The target is Immunity protein 8.

Target sequence: MPAELREHAGRCYAIQFHYALPDDAWAVELSEAVPAPAAWAENPRAERHLPGAAFLVAFVPDEDPDLEPTVHIHSHDEHVIPYEIMRWFMERVAEQVQRCRIVFAQDGRETVE

Starting binder sequence: SRRKKRVFKAAFREFIQYLIDNGLLEEDDDDLRRKVNRMFNRFVRTAFGDEEPSEDEVFDEFRDDFENNYIREFLFLRQ

This is the structural model for those sequences.
């Protein structure tokens, strides 16, 4: 899935979703994003923005219903996340948690993204 | 399918080890590993359709696709 972007106070943030194969979980990642090098536009598969190092990574397990979702904090030198960006992130995490709960209620769902 | 997921998971694990063995990825670089996982997921979404590939087929085809289509992004992200 492509990154979802949001600008706030002159900085660009990215949320990325992917299935974390080693973790048997969906991963929701929050980072700052910067534009990709312009030369990369020649490759239609190249990303237009490049997320930086993750501030937060949420893992939402989809194999074992007894495992709780977690949010891992990658603190890097007093980074401050604006309230609106944190709210946006948690909304996307909550949506993924709900999707997994629906799937657990209907029998397991397997996807790779 | 759970069999297909197991095959993809094994191939991905082997590919990560291949990168580590060739000095392209540090074992503790979780950010870069997650980015490779995103690249792998994009590849497998379209590559096999309804096929049931073997682990070796998935590894070999992803390695080829990675070298042709993702290596520039990977090297930039590694810096």

All structures and effects on binding described here were computed, not measured.

## Mutant 1: N37E

N37, in binder helix 2, lay against target H18 and hydrogen-bonded to the backbone of target Y19 and L21. After N37E, predicted binding deteriorated sharply from the starting design. Glutamate added contact with target A20 but lost the Y19 bond. An amide can both donate and accept hydrogen bonds, whereas a carboxylate only accepts, which probably suited this backbone less well.

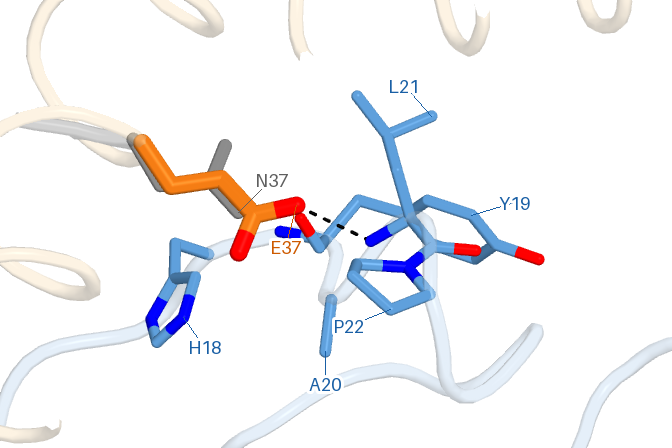
N37E, with the old side chain in gray, the new in orange, and target H18 through P22 in blue. Each close-up shows one of several predicted models, with close polar atoms joined by dashes; some don't hold up in repeat predictions, and the text doesn't count them.

## Mutant 2: N37L/R72E

This mutant replaced the same asparagine along with R72, a helix 3 residue with no stable target contact. The predicted outcome was a large loss of binding. Leucine nestled against target H18, A20 and L21 without either backbone bond, while E72 grazed target W40. The missing bonds were the likely cause, although the edits were not separated.

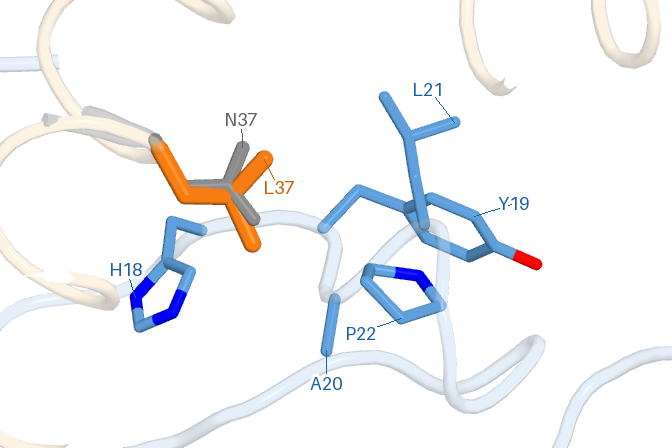
N37L beside target H18 through P22.

## Mutant 3: D31F/R38N

In helix 2, D31 touched target A53 and hydrogen-bonded to the target's A54 backbone, while R38 rested on target Q16 and H18. Modelled binding strength for D31F/R38N seemed far lower than for the running best. The binder could not be placed reliably, so no contacts could explain the loss or assign it to either edit.

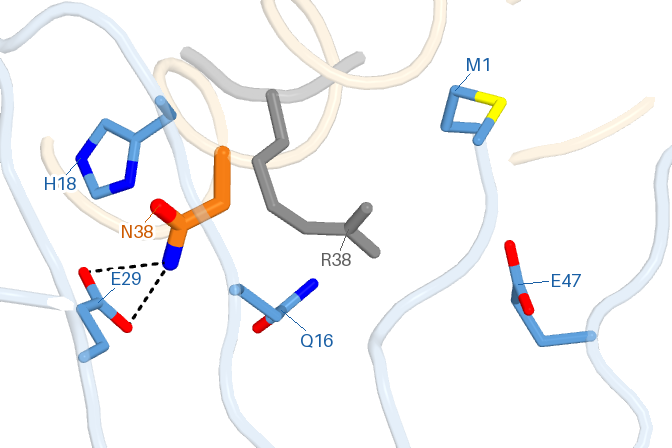
R38N near target M1, Q16 and H18.

## Mutant 4: F76L

F76, in helix 3, sat against target P37, W40 and L50. Computationally, the binder carrying F76L bound unfavorably compared with the running best. Leucine reached only W40, suggesting that a smaller hydrophobic side chain could not span the patch covered by the ring.

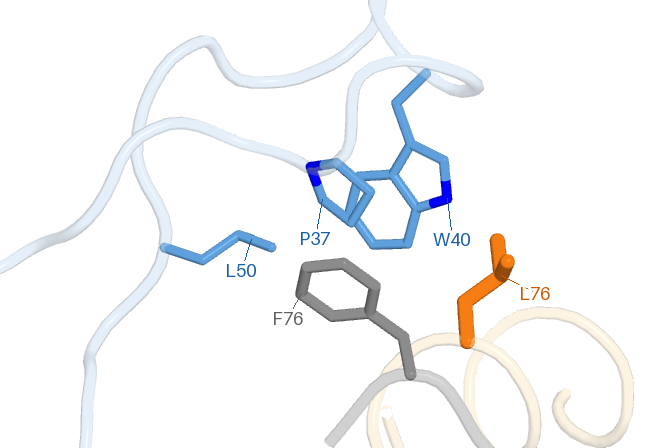
F76L with target P37, W40 and L50.

## Mutant 5: R42E

R42, in helix 2, formed a salt bridge with target E47. With R42E, the binder was predicted to hold the target more firmly, and this became the running best. E42 brushed target M1, binder R34 gained packing against target E29, and binder K5 lost its bridge to target D62. These contacts did not readily explain the gain, but evidently not every modelled salt bridge was worth keeping.

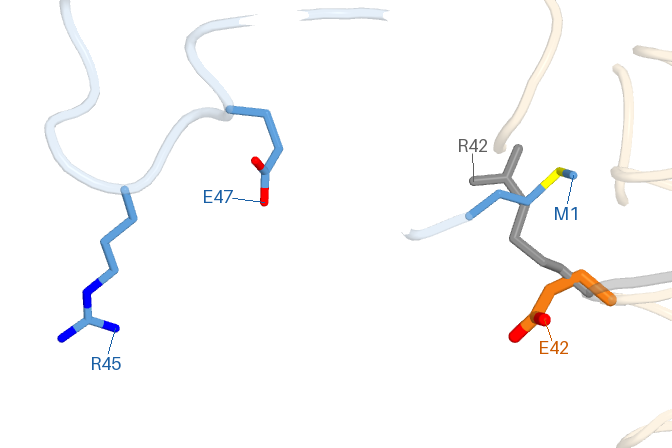
R42E near target M1, R45 and E47.

## Mutant 6: F76S

In the new running best, F76 touched target P37 and L50. Predicted binding deteriorated greatly after F76S. Serine contacted and hydrogen-bonded to target W40 but left P37 and L50. One polar bond apparently could not replace broad nonpolar packing.

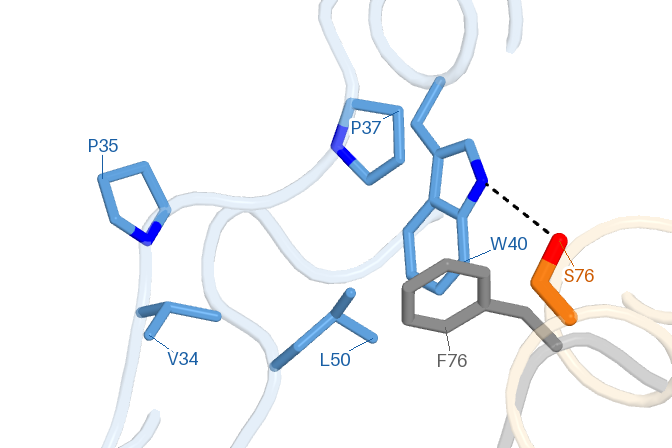
F76S with target P37, W40 and L50.

## Mutant 7: F8A

F8, in helix 1, made no consistent contact with the target. The computed outcome of F8A was a gain in binding, and the edit was carried forward with R42E. Alanine lightly touched target L21, and binder K5 regained its bridge to target D62. Removing bulk may have let the helix settle better.

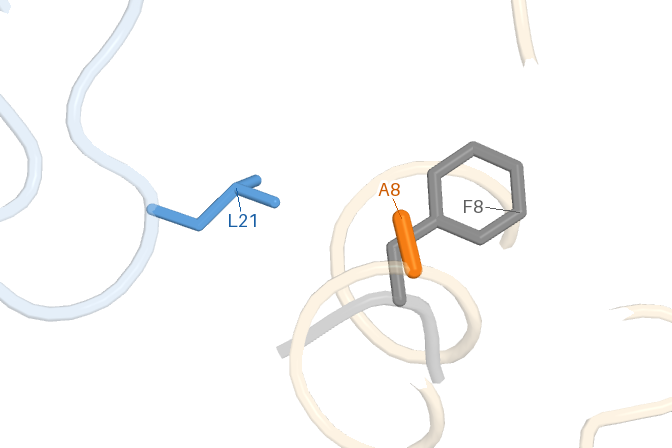
F8A beside target L21.

## Mutant 8: A8M

The binder's new A8 only skimmed target L21. Predicted binding strength for A8M seemed level with the running best, so alanine stayed. Methionine packed more fully against L21, but extra contact here apparently brought no net benefit.

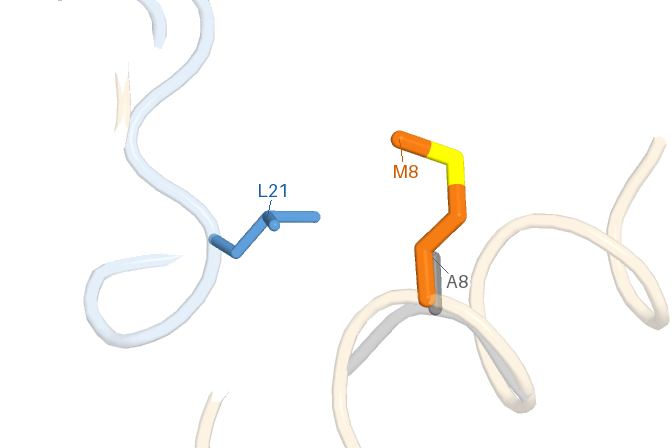
A8M beside target L21.

## Mutant 9: F76G

Binder F76 now covered target P37, W40 and L50 again. Computationally, the F76G binder bound less favorably than the running best. Glycine kept none of those contacts, and others vanished too, including binder R72's against W40. As with leucine and serine, losing the ring's broad surface was the likely cause.

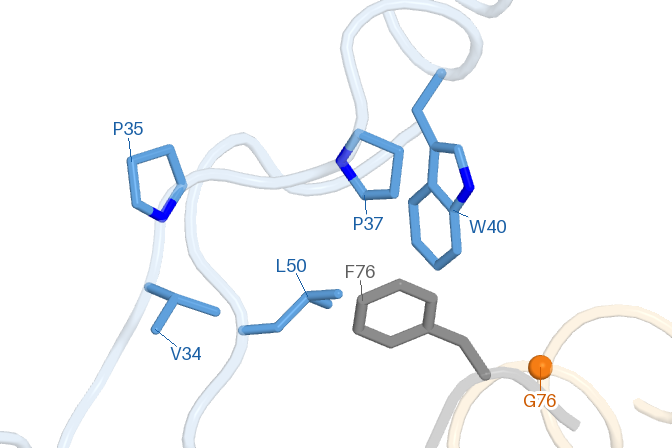
F76G with target P37, W40 and L50.

## Mutant 10: N37S/E42K

Binder N37 still bonded to the target backbone at Y19 and L21, while E42 just reached target M1. With N37S/E42K, the binder was predicted to hold the target far less firmly. No dependable arrangement of the complex emerged. Serine may have been too short for both bonds, and lysine restored a positive charge at 42, but their shares of the loss were unknown.

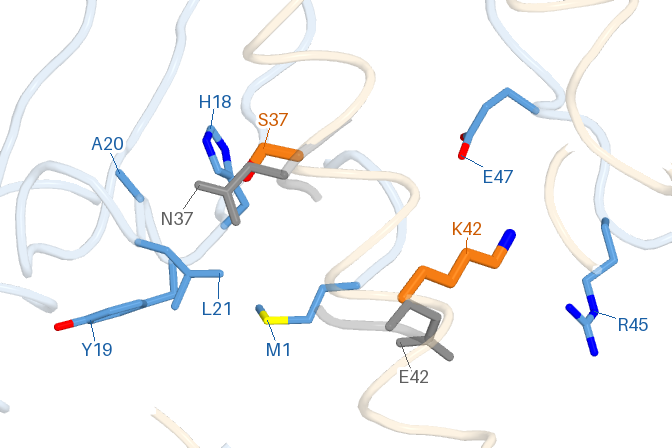
N37S/E42K with target M1, H18 through L21, R45 and E47.

## Mutant 11: K5I

K5, in helix 1, packed against and hydrogen-bonded to target Y19, and formed salt bridges with target D24, D62 and E63. Modelled binding deteriorated after K5I. Isoleucine made no lasting target contact, presumably because a shorter, uncharged side chain could neither reach nor complement this acidic cluster.

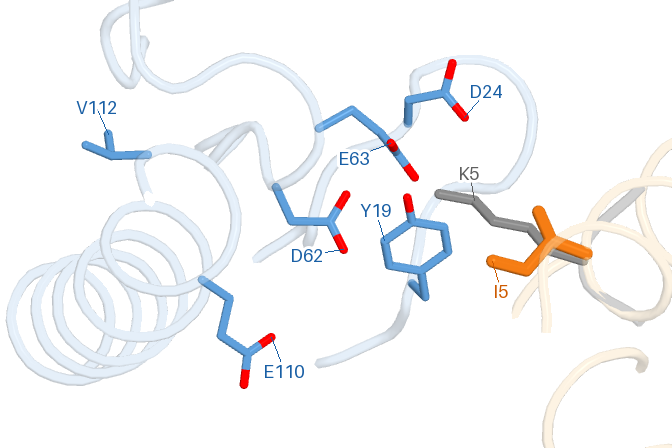
K5I with target Y19, D24, D62 and E63.

## Mutant 12: E73D

E73, in helix 3, leaned on target W40 and L50. The predicted outcome of E73D was a loss of binding. Aspartate lost both contacts, and binder K5, K35 and R72 each lost an interaction too. Since the charge was unchanged, glutamate's extra methylene probably mattered, for reach or helix stability.

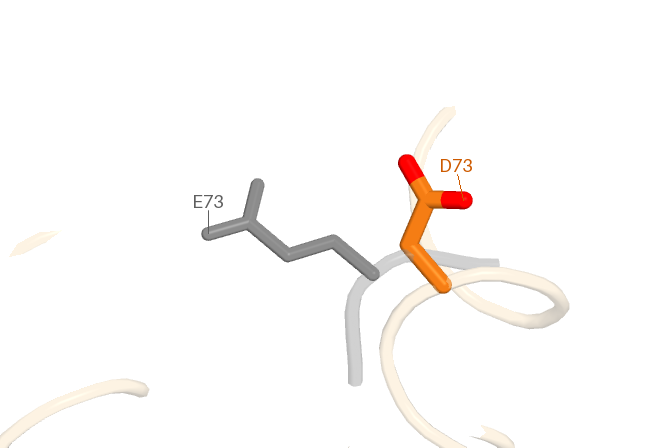
E73D, with the old binder laid onto the new pose and no target residue near enough to draw.

## Mutant 13: F40I

F40, in helix 2, pressed against target L21. Computed binding strength for F40I seemed much lower than for the running best. Isoleucine scarcely reached L21, and binder K5 lost its bonds to target Y19 and D24. The shorter, branched side chain probably fitted poorly and unsettled other parts of the interface.

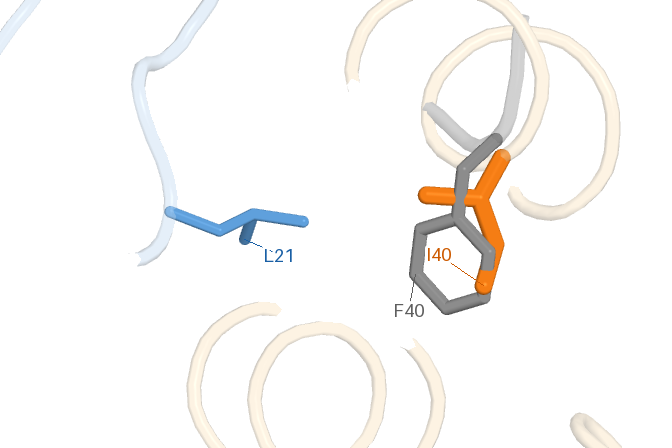
F40I beside target L21.

## Mutant 14: D31N

Binder D31 touched target A53 and bonded to the A54 backbone, but also lay near the like charge of target E29. Computationally, the binder carrying D31N bound unfavorably compared with the running best. Asparagine kept the A53 contact but lost the bond, and binder K35 lost its own to the target's G52 backbone. Those bonds apparently outweighed any relief from repulsion.

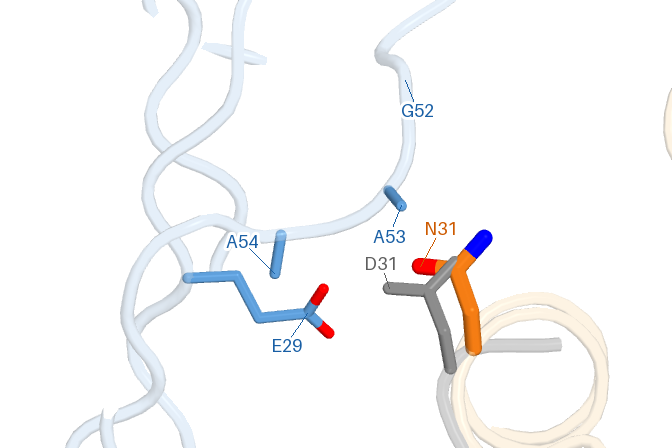
D31N with target E29, G52, A53 and A54.

## Mutant 15: N37R

This edit again replaced the asparagine that touched target H18 and bonded to the neighboring backbone. With N37R, the binder was expected to hold the target much less firmly. Its placement was too uncertain to read contacts from, though arginine was plausibly too long for a site so close to the target backbone.

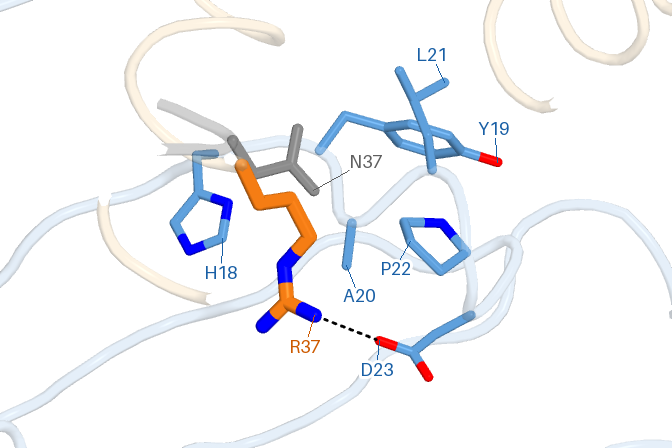
N37R beside target H18 through D23.

## Mutant 16: R2Q/R72M

R2, in helix 1, had no regular target partner, while binder R72 rested on target W40. Predicted binding remained comparable after R2Q/R72M, and neither edit was kept. Q2 grazed target E63 and M72 only brushed W40, suggesting that neither arginine was essential.

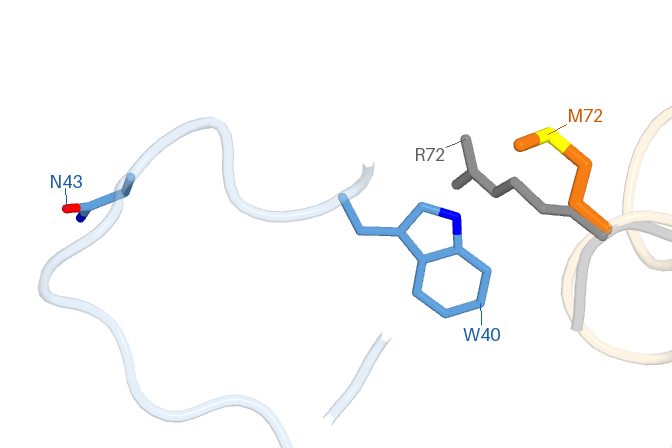
R72M near target W40 and N43.

## Mutant 17: R38N/R72D

Binder R38 lay against target Q16 and H18, and R72 against target W40. The predicted outcome of R38N/R72D was a gain in binding, making this the running best. Both new residues kept those contacts, and N38 added a hydrogen bond to the target's M1 backbone. That bond or the reduced positive charge may have helped, but neither edit was tested alone. R38N had fared very differently alongside D31F in an earlier background.

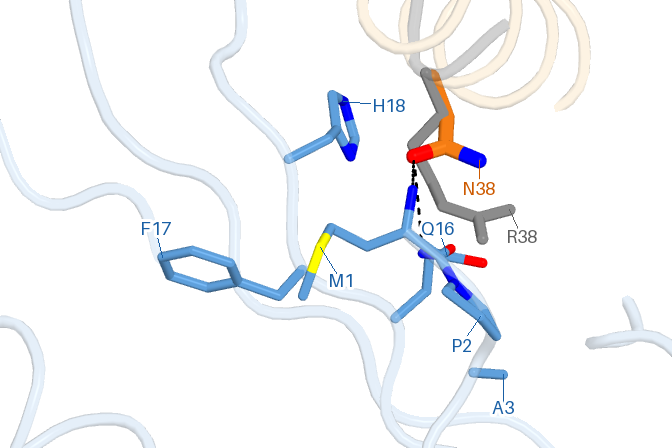
R38N with target M1, Q16 and H18.

## Mutant 18: R34K

R34, in helix 2, packed against target H18, E29 and V57 and formed a salt bridge with E29. Predicted binding strength for R34K seemed far lower than for the running best. The complex had no trustworthy geometry to inspect. Because lysine kept the charge, arginine's reach and flat guanidinium group probably mattered.

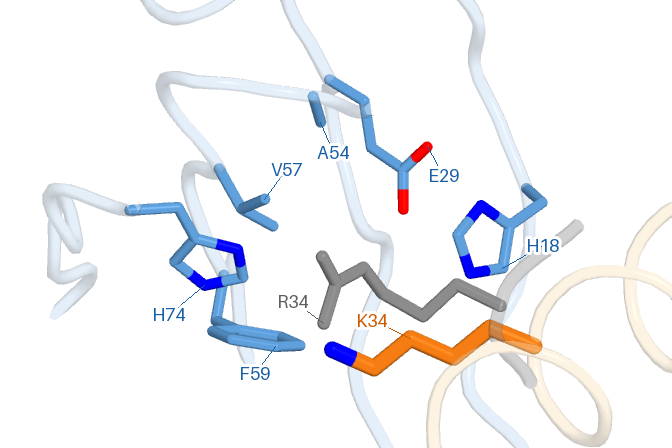
R34K with target H18, E29, V57 and F59.

## The overall best

Mutant 17, carrying F8A/R38N/R42E/R72D, ranked highest, with a confidently modelled interface and far better predicted binding than the start.

Its sequence: SRRKKRVAKAAFREFIQYLIDNGLLEEDDDDLRRKVNNMFNEFVRTAFGDEEPSEDEVFDEFRDDFENNYIDEFLFLRQ

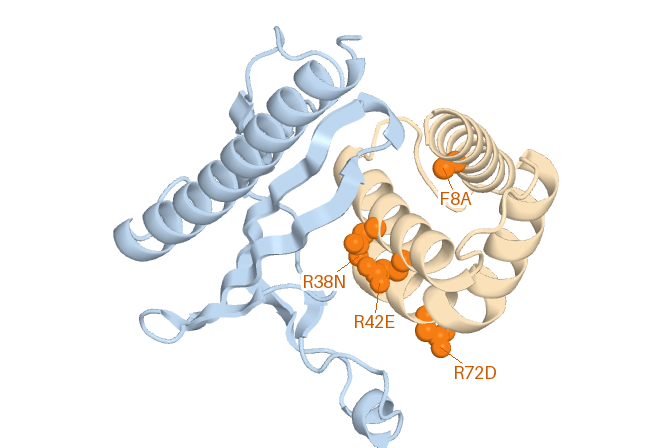
The final complex, with the target in pale blue, the binder in pale orange and the side chains of F8A/R38N/R42E/R72D as orange spheres.

## What this target wants

On binder helix 2, the predictions favored asparagine at 37 to bond to the target's Y19 and L21 backbone, arginine at 34 to engage target E29 and H18, and phenylalanine at 40 against target L21. Aspartate at 31 suited the target's A54 backbone despite the acid nearby.

On helix 1, they favored a long, positive side chain at 5, facing target D24, D62 and E63, and alanine or methionine over phenylalanine at 8. On helix 3, they favored an aromatic ring at 76 across target P37, W40 and L50, supported by glutamate at 73. Glutamate was preferred to arginine at binder position 42, as was the N38/D72 pair to two arginines.

The predictions argued against replacing binder N37, shrinking F40 or F76, or making position 5 hydrophobic. They also cautioned against assuming that similar residues are interchangeable: R34K, D31N and E73D all lowered modelled binding.